The target is a plasmid stabilization protein from Methylosinus.

Target sequence: MARLVVTKLAEADLAGILAGVASEAGVGTAEKYCARFESFFDRLSVYPESYPTRPSLGSHIRVGVVFPYLVIYRHDAAEDMIGVLRILHGRRDITRDLLRA

Starting nanobody, numbered sequentially along the chain: QVQLQESGGGLVQAGGSLRLSCAVSGSGVNIYLLGWYRQAPGKQREFVASISRRGTPFYRDSVKGRFTISRDNAKNTVYLQMNSLKPEDTAVYYCNAKTTGGGLGGPPREYWGQGTQVTVSS

Co-folded model of the target and the binder:
Amino acid sequence: MARLVVTKLAEADLAGILAGVASEAGVGTAEKYCARFESFFDRLSVYPESYPTRPSLGSHIRVGVVFPYLVIYRHDAAEDMIGVLRILHGRRDITRDLLRA
Amino acid sequence: QVQLQESGGGLVQAGGSLRLSCAVSGSGVNIYLLGWYRQAPGKQREFVASISRRGTPFYRDSVKGRFTISRDNAKNTVYLQMNSLKPEDTAVYYCNAKTTGGGLGGPPREYWGQGTQVTVSS
């Protein structure tokens, strides 16, 4: 299984998403999304390359989905490591600049 | 089965701080969310904060910025650091754990602790 690390930017993204969902749709809905993200991360650790690359965003960048959110991550096959870089709503324009700290 | 034991409650003056702890024990279950709820006399139990297995927190709006939830996976313990306490934070605080059906779609379950009293005097 690959080692999965959530960057500080991605952690803030997710915390903001869950807080927003809790405010707009209720805590129970936020809890369901939390379960979906945790399941997604577990599955990604087993199958790091299950989503296609997006070369326009950078070397080894891949984009997974927890609808309606996109999970932008990098898989370092040599280190068997996954870096989750950002978690953004699918309506948002995704650029290289959003991936930098 | 999951057992939850809260500690760290007490009496504190407004503006003060307390740290609640919840020791988590049990086996054979996948806990995806640990958190804190509270219930004041005559009111419904309300959400305070939760933290995912991988450490992502989220908070009730009224405590955001004042309370911090964290977990120590080695000690199997979740914490609630409560700063800038107000009289309206007075309640019994309950630890809560939510499980999934082990990834095969079994029924979700919730587990609750006994509660710990927090009293904030003005």
């Amino acid at each position: 299984m690959a080692r999965l690390v959530v960057t500080k930017l991605a952690e803030a993204d997710l915390a903001g998403i869950l807080a927003g969902v809790a405010s707009e749709a209720g805590v129970g809905t936020a809890e369901k999304y939390c379960a979906r993200f945790e399941s997604f991360f577990d599955r990604l650790s087993v199958y790091p390359e299950s989503y296609p690359t997006r070369p326009s965003l950078g070397s080894h960048i891949r984009v997974g989905v927890v609808f309606p959110y996109l999970v932008i991550y990098r898989h370092d096959a040599a280190e068997d490591m996954i870096g989750v870089l950002r978690i953004l709503h699918g309506r948002r324009d995704i650029t290289r600049d959003l991936l930098r700290a | 089965q999951v057992q939850l034991q809260e500690s760290g409650g007490g009496l504190v003056q407004a503006g003060g701080s307390l740290r609640l702890s919840c020791a988590v024990s049990g086996s054979g279950v996948n806990i995806y969310l640990l958190g804190w709820y509270r219930q004041a006399p005559g009111k419904q139990r309300e959400f305070v904060a939760s933290i995912s297995r991988r450490g992502t927190p989220f908070y009730r709006d009224s405590v955001k910025g004042r309370f911090t939830i964290s977990r120590d996976n080695a000690k199997n313990t979740v914490y609630l650091q409560m700063n800038s306490l107000k009289p309206e934070d007075t309640a019994v605080y309950y630890c809560n754990a939510k499980t999934t059906g082990g990834g095969l779609g079994g029924p979700p379950r919730e587990y609750w602790g006994q509660g710990t009293q927090v009293t904030v005097s003005s």

All structures and effects described here are computed predictions, and no binding was measured.

Step 1 makes the change Arg53Thr in the binder's CDR2, where the arginine forms salt bridges with target Glu38 and Asp42. The predicted verdict is a loss. Thr53 only grazes Glu38, probably because a short, neutral side chain can neither reach nor balance this acidic pair. The starting design remains the incumbent.

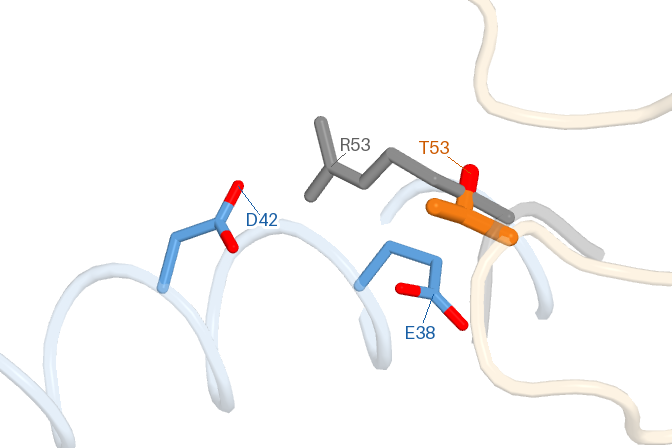
Arg53Thr beside target Glu38 and Asp42, with the old side chain in gray, the new one in orange and target residues in blue. Only one of the repeated predictions is pictured each time, with dashes for its possible hydrogen bonds; only those that persist from model to model count as bonds in the text.

Step 2 tries Lys98Glu in CDR3, where the lysine lies against target Glu31 and forms a salt bridge with it. After this change, the predicted affinity is much lower. The variant has no dependable placement on the target, plausibly because it sets one negative charge against another. Lys98 stays.

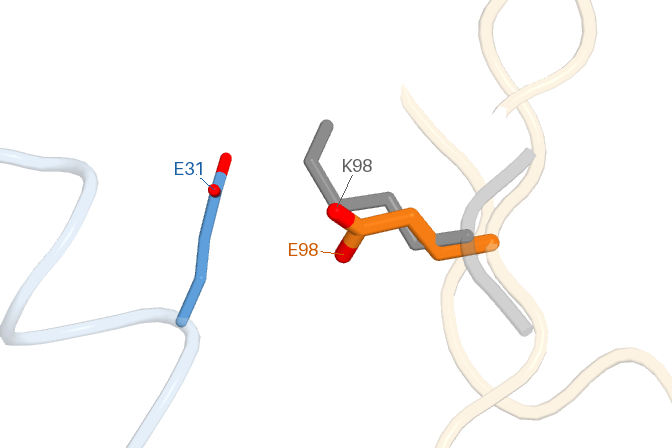
Lys98Glu near target Glu31, overlaid on the incumbent's pose.

Step 3 pairs Tyr32Leu in CDR1 with Thr56Ala in CDR2. The tyrosine rests on target Cys34 and Ala35, and the threonine on target Leu14 and Ala15. Against the incumbent, the pair is predicted to give a better binder, and both changes carry forward. Leu32 keeps the tyrosine's partners and adds Glu38, while Ala56 touches only Ala15. Binder Arg53 now also packs against Glu38, but binder Tyr37, Ser52 and Arg54 each lose a polar interaction. These mixed contacts do not explain the gain, and neither change can be credited alone.

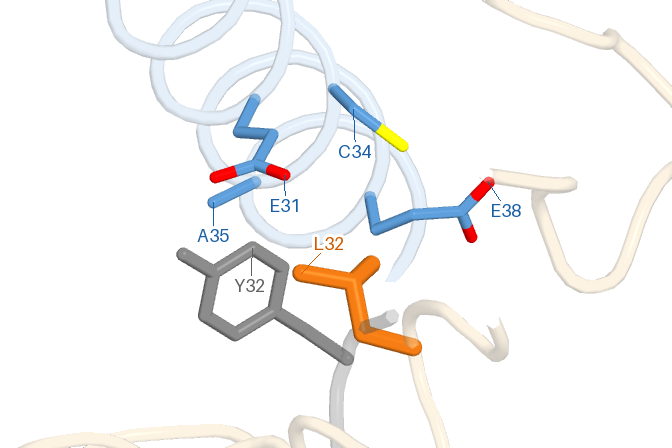
Tyr32Leu among target Glu31, Cys34, Ala35 and Glu38.

Step 4 is Ser52Trp, at a CDR2 serine that just brushes target Cys34. The prediction: a better binder, which becomes the incumbent. Trp52 packs against target Leu14, Leu18, Cys34, Phe37 and Glu38, and hydrogen-bonds to Glu38. The large indole ring likely covers a hydrophobic patch that serine leaves open, while offering its NH to the acid at the edge. Binder Phe58 also gains contact with target Val27 and Cys34, and binder Ser50 hydrogen-bonds to target Glu31.

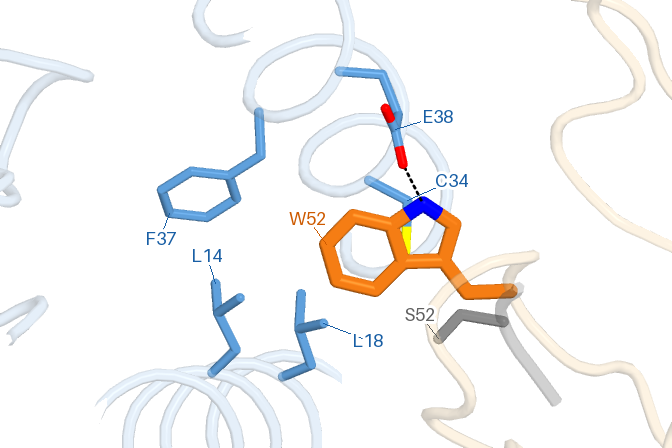
Ser52Trp with target Leu14, Leu18, Cys34, Phe37 and Glu38.

Step 5 combines Leu33Ile in CDR1 with Ser50Asp in CDR2. Both old residues meet target Glu31, the leucine by packing and the serine by a hydrogen bond. With these in place, the binder is predicted to underperform the incumbent by a wide margin, and both are dropped. No reliable pose emerges. Aspartate would probably repel Glu31, though isoleucine's different branching may also contribute.

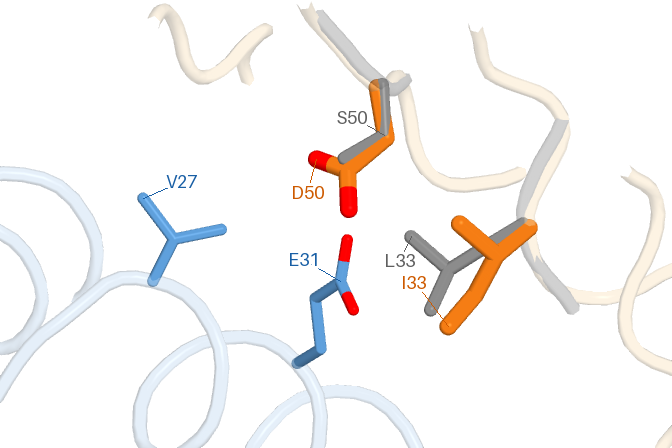
Ser50Asp and Leu33Ile near target Val27 and Glu31, overlaid on the incumbent's pose.

Step 6 tests Leu33Gln with Leu104Ile. Leu33 sits against target Glu31, while Leu104 in CDR3 has no consistent partner. According to the structural model, the pair sharply decreases binding, so the incumbent stands. The binding position is again uncertain. Leu33 is the likelier source, since it is at the interface and its shape may suit the space there, but the changes are not separated.

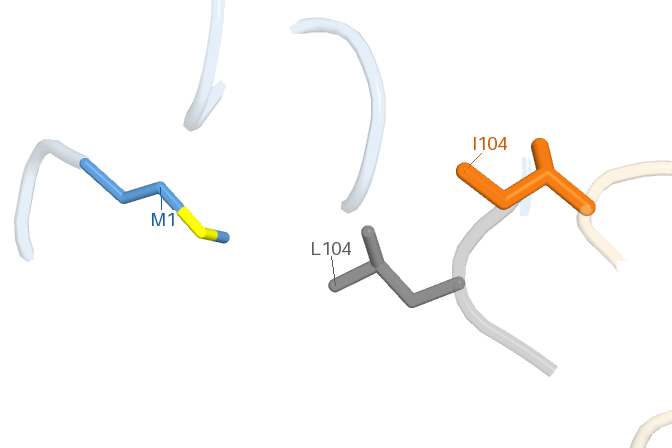
Leu104Ile near target Met1, overlaid on the incumbent's pose.

Step 7 brings Phe58Tyr and Lys98Gly. Phe58, in CDR2, lies across target Leu18, Val27, Ala30, Glu31 and Cys34, and Lys98 forms its salt bridge with Glu31. The predicted verdict is a large loss, and neither is kept. There is no trustworthy complex to inspect. The added hydroxyl may fit poorly on a mostly nonpolar surface, and glycine removes a positive charge while loosening the backbone. Either could be responsible.

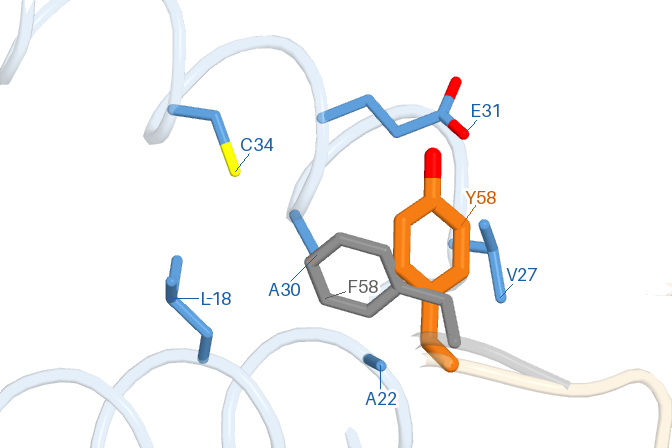
Phe58Tyr overlaid on the incumbent's pose, with target Leu18, Ala22, Val27, Ala30, Glu31 and Cys34.

Step 8 applies Trp52Ser and Arg54Tyr in CDR2. Trp52 covers the patch around target Leu14, Leu18 and Phe37, while Arg54 lies against target Glu38 and Phe41, with a salt bridge to Glu38. After these changes, the predicted affinity is far lower, and the incumbent holds. Ser52 is left skimming Cys34. Tyr54 keeps the arginine's packing and reaches target Val6, but cannot form a salt bridge. Uncovering the patch probably explains part of the drop, as step 4 suggests, and the lost charge may add to it.

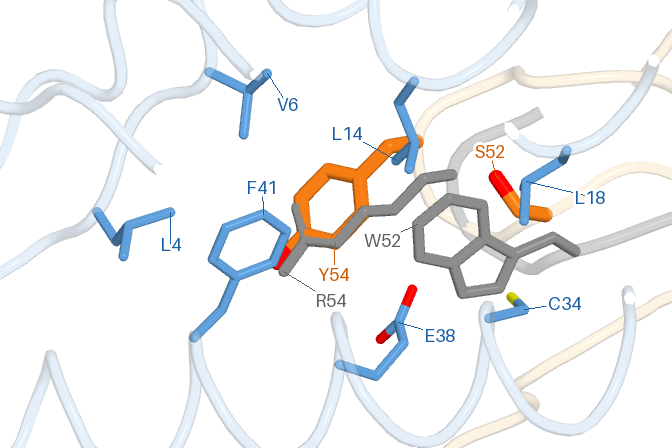
Arg54Tyr and Trp52Ser with target Val6, Leu14, Leu18, Cys34, Glu38 and Phe41.

Step 9 makes Phe58Val alone, replacing the ring that spans target Leu18, Val27, Ala30, Glu31 and Cys34. Against the incumbent, this is predicted to leave a much poorer binder, so Phe58 stays. Valine makes only glancing contact with target Ala22 and Val27. Being hydrophobic is apparently not enough here, and the site seems to need the reach and flat face of a phenyl ring.

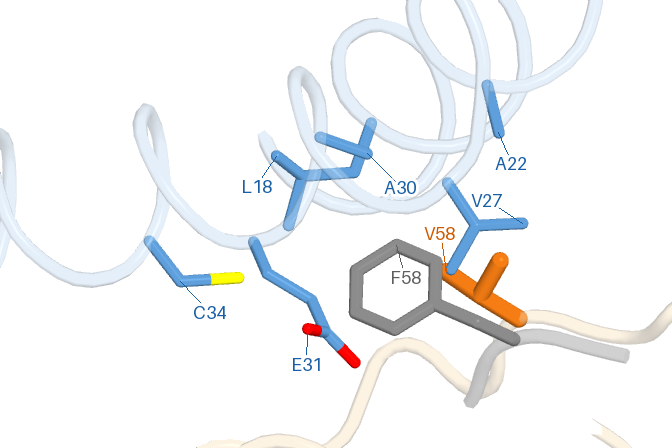
Phe58Val with target Leu18, Ala22, Val27, Ala30, Glu31 and Cys34.

Step 10 introduces Trp52Glu and Arg54Gln, replacing the indole on the hydrophobic patch and the arginine paired with target Glu38. The prediction: a far worse binder, which is discarded. The variant finds no convincing pose. Glutamate would put a charge on a nonpolar surface next to another acid, and glutamine gives up the salt bridge, so both may contribute.

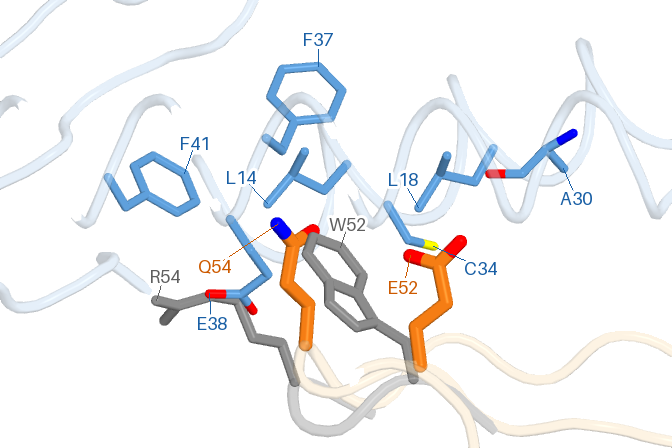
Trp52Glu and Arg54Gln overlaid on the incumbent's pose, with target Leu14, Leu18, Phe37, Glu38 and Phe41.

Step 11 joins Arg54Trp to Phe58Ile. Arg54 contacts target Glu38 and Phe41, and Phe58 covers the surface around target Leu18 and Val27. With both in place, the binder is predicted to underperform the incumbent, and it is set aside. Trp54 packs against target Leu4, Val6 and Phe41 and hydrogen-bonds to Glu38, while Ile58 only grazes Leu18, Ala22, Val27 and Ala30. The drop is milder than with Phe58Val, perhaps because isoleucine is larger or because Trp54 partly compensates.

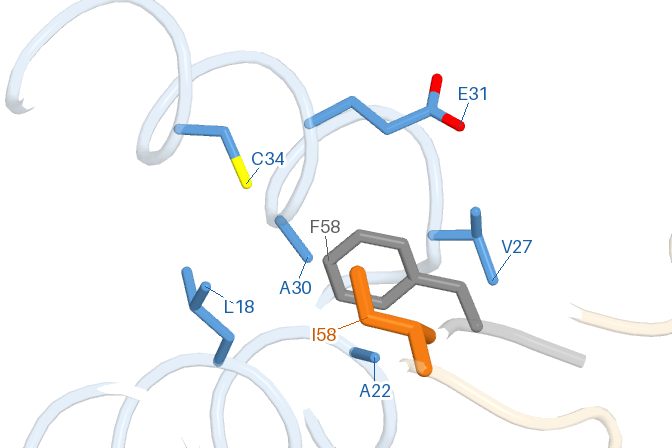
Phe58Ile with target Leu18, Ala22, Val27, Ala30, Glu31 and Cys34.

Step 12 makes Leu32Tyr, restoring the starting residue, along with Pro57Ile in CDR2. Leu32 touches target Cys34, Ala35 and Glu38, and Pro57 has no lasting contact. According to the structural model, the pair increases binding, and this design becomes the incumbent. Tyr32 has the same partners as the leucine, and Ile57 stays clear of the target. Elsewhere, binder Ala56 meets target Leu18, and binder Thr100 packs against target Glu38 and hydrogen-bonds to Asp42, while Lys98 loses its salt bridge. Removing the proline may let CDR2 settle differently, but its effect cannot be separated from the tyrosine's.

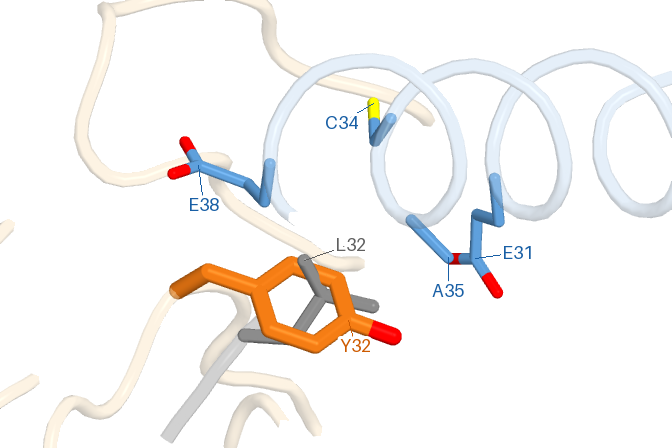
Leu32Tyr among target Glu31, Cys34, Ala35 and Glu38.

Step 13 tries Leu33Lys with Arg109Glu. Leu33 rests on target Glu31, and Arg109 in CDR3 makes no regular contact. The predicted verdict is a large loss, so both are dropped. Lys33 forms a salt bridge with Glu31, and Glu109 stays off the target. However, binder Trp52 shifts toward Glu31 and leaves target Leu14 and Leu18, and binder Tyr32 leaves Cys34. The new charge pair seems to come at the cost of more valuable hydrophobic packing, although Glu109 could also play a part.

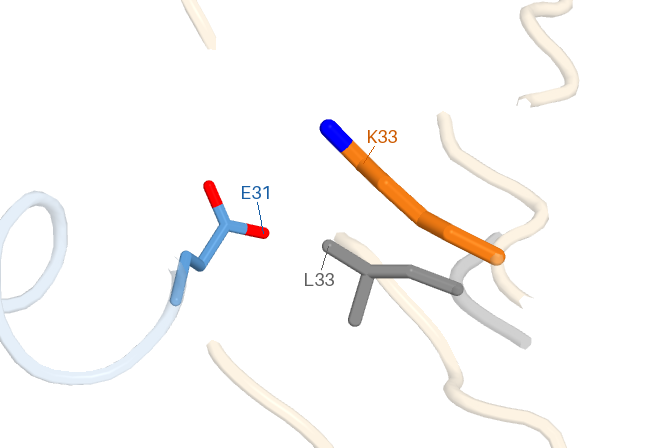
Leu33Lys beside target Glu31.

Step 14 combines Phe58Thr with Thr100Ile in CDR3. Phe58 now covers target Ala22 as well as its earlier partners, and Thr100 lies against target Glu38 and Asp42, hydrogen-bonding to the latter. After these changes, the predicted affinity is much lower, and the incumbent remains. Thr58 touches only target Val27, and Ile100 only Glu38. Losing the ring likely matters, as in step 9, and isoleucine has no hydroxyl to offer Asp42.

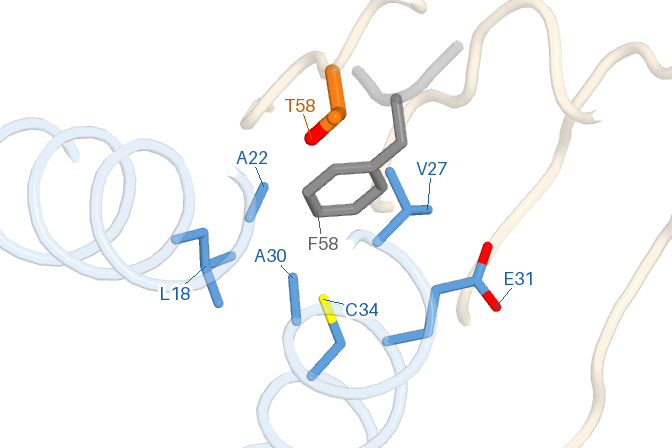
Phe58Thr with target Leu18, Ala22, Val27, Ala30, Glu31 and Cys34.

Step 15 makes Thr99Ser and Glu110Asp, at CDR3 positions without steady target contacts. Against the incumbent, the pair is predicted to leave binding about the same, and it is not adopted. Neither new residue engages the target, and both keep the chemistry of the old ones, which probably explains the tolerance.

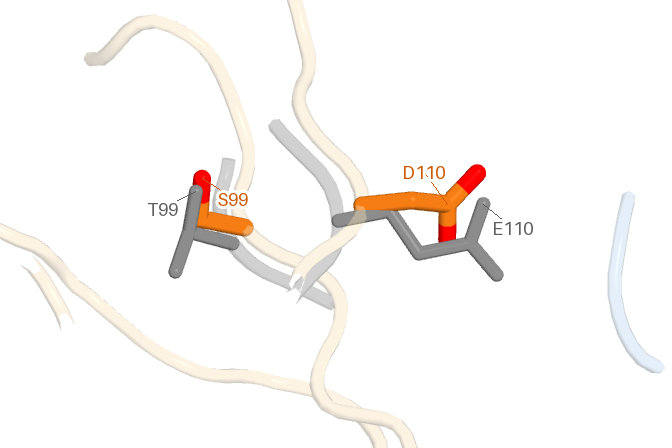
Thr99Ser and Glu110Asp, with no target residue close enough to draw.

Step 16 tests Thr99Ser by itself, again at a threonine with no settled partner. The prediction: essentially no change in binding. Serine also stays off the target, so the lost methyl group appears to matter little. The incumbent keeps Thr99.

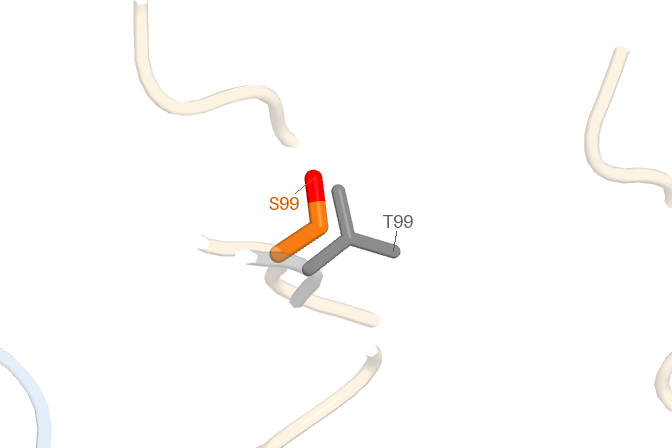
Thr99Ser, with no target residue close enough to draw.

Step 17 pairs Ala56Thr with Glu110Asp. Ala56 touches target Leu18, and Glu110 has no persistent contact. With these in place, the binder is predicted to roughly match the incumbent, which is retained. Thr56 still touches Leu18 and Asp110 remains unengaged, suggesting that either small residue fits at position 56.

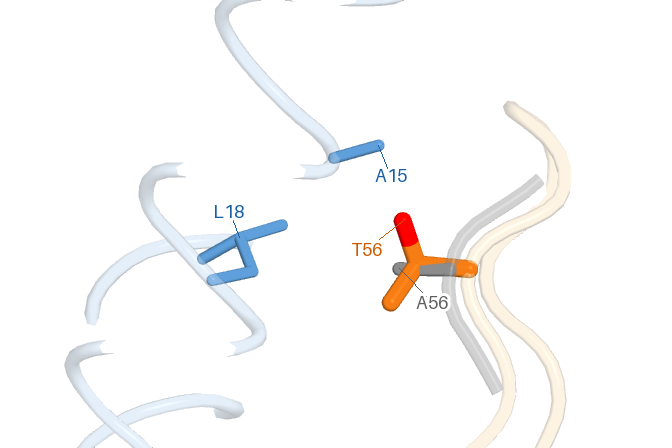
Ala56Thr beside target Ala15 and Leu18.

The best design overall comes from step 12 and differs from the start by Ser52Trp, Thr56Ala and Pro57Ile. It is predicted to bind far better than the start, with a confidently modelled interface.

Final sequence: QVQLQESGGGLVQAGGSLRLSCAVSGSGVNIYLLGWYRQAPGKQREFVASIWRRGAIFYRDSVKGRFTISRDNAKNTVYLQMNSLKPEDTAVYYCNAKTTGGGLGGPPREYWGQGTQVTVSS

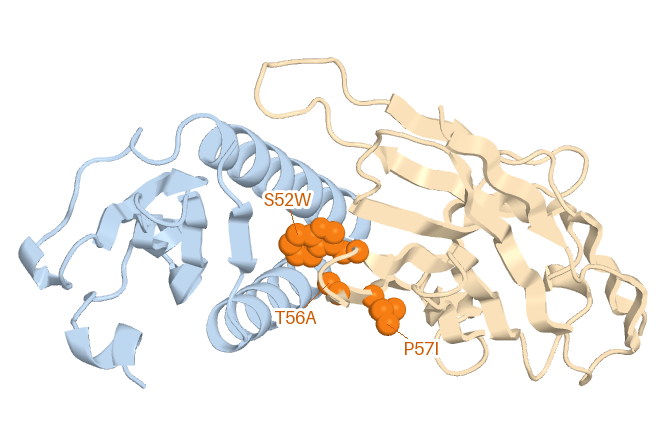
The whole final complex, with the target in pale blue, the binder in pale orange and side chains that differ from the start as orange spheres.

The predictions favor a binder that covers the target's hydrophobic helical surface with two aromatic side chains. Trp52 lies over target Leu14, Leu18, Cys34 and Phe37 and hydrogen-bonds to Glu38, while Phe58 spans target Leu18, Ala22, Val27, Ala30, Glu31 and Cys34. The target's acids are best met by positive charges and hydrogen-bond donors: binder Arg53 and Arg54 at Glu38, Thr100 at Asp42 and Ser50 at Glu31. Binder Tyr32 and Leu33 add packing, and every variant that replaces Leu33 fares much worse, though each carries a second change. Position 56 accepts alanine or threonine, and positions 99 and 110 tolerate the conservative swaps tried. The predictions argue against smaller side chains at 52 or 58, acidic residues facing Glu31 or Glu38, and a new salt bridge that displaces the aromatic packing.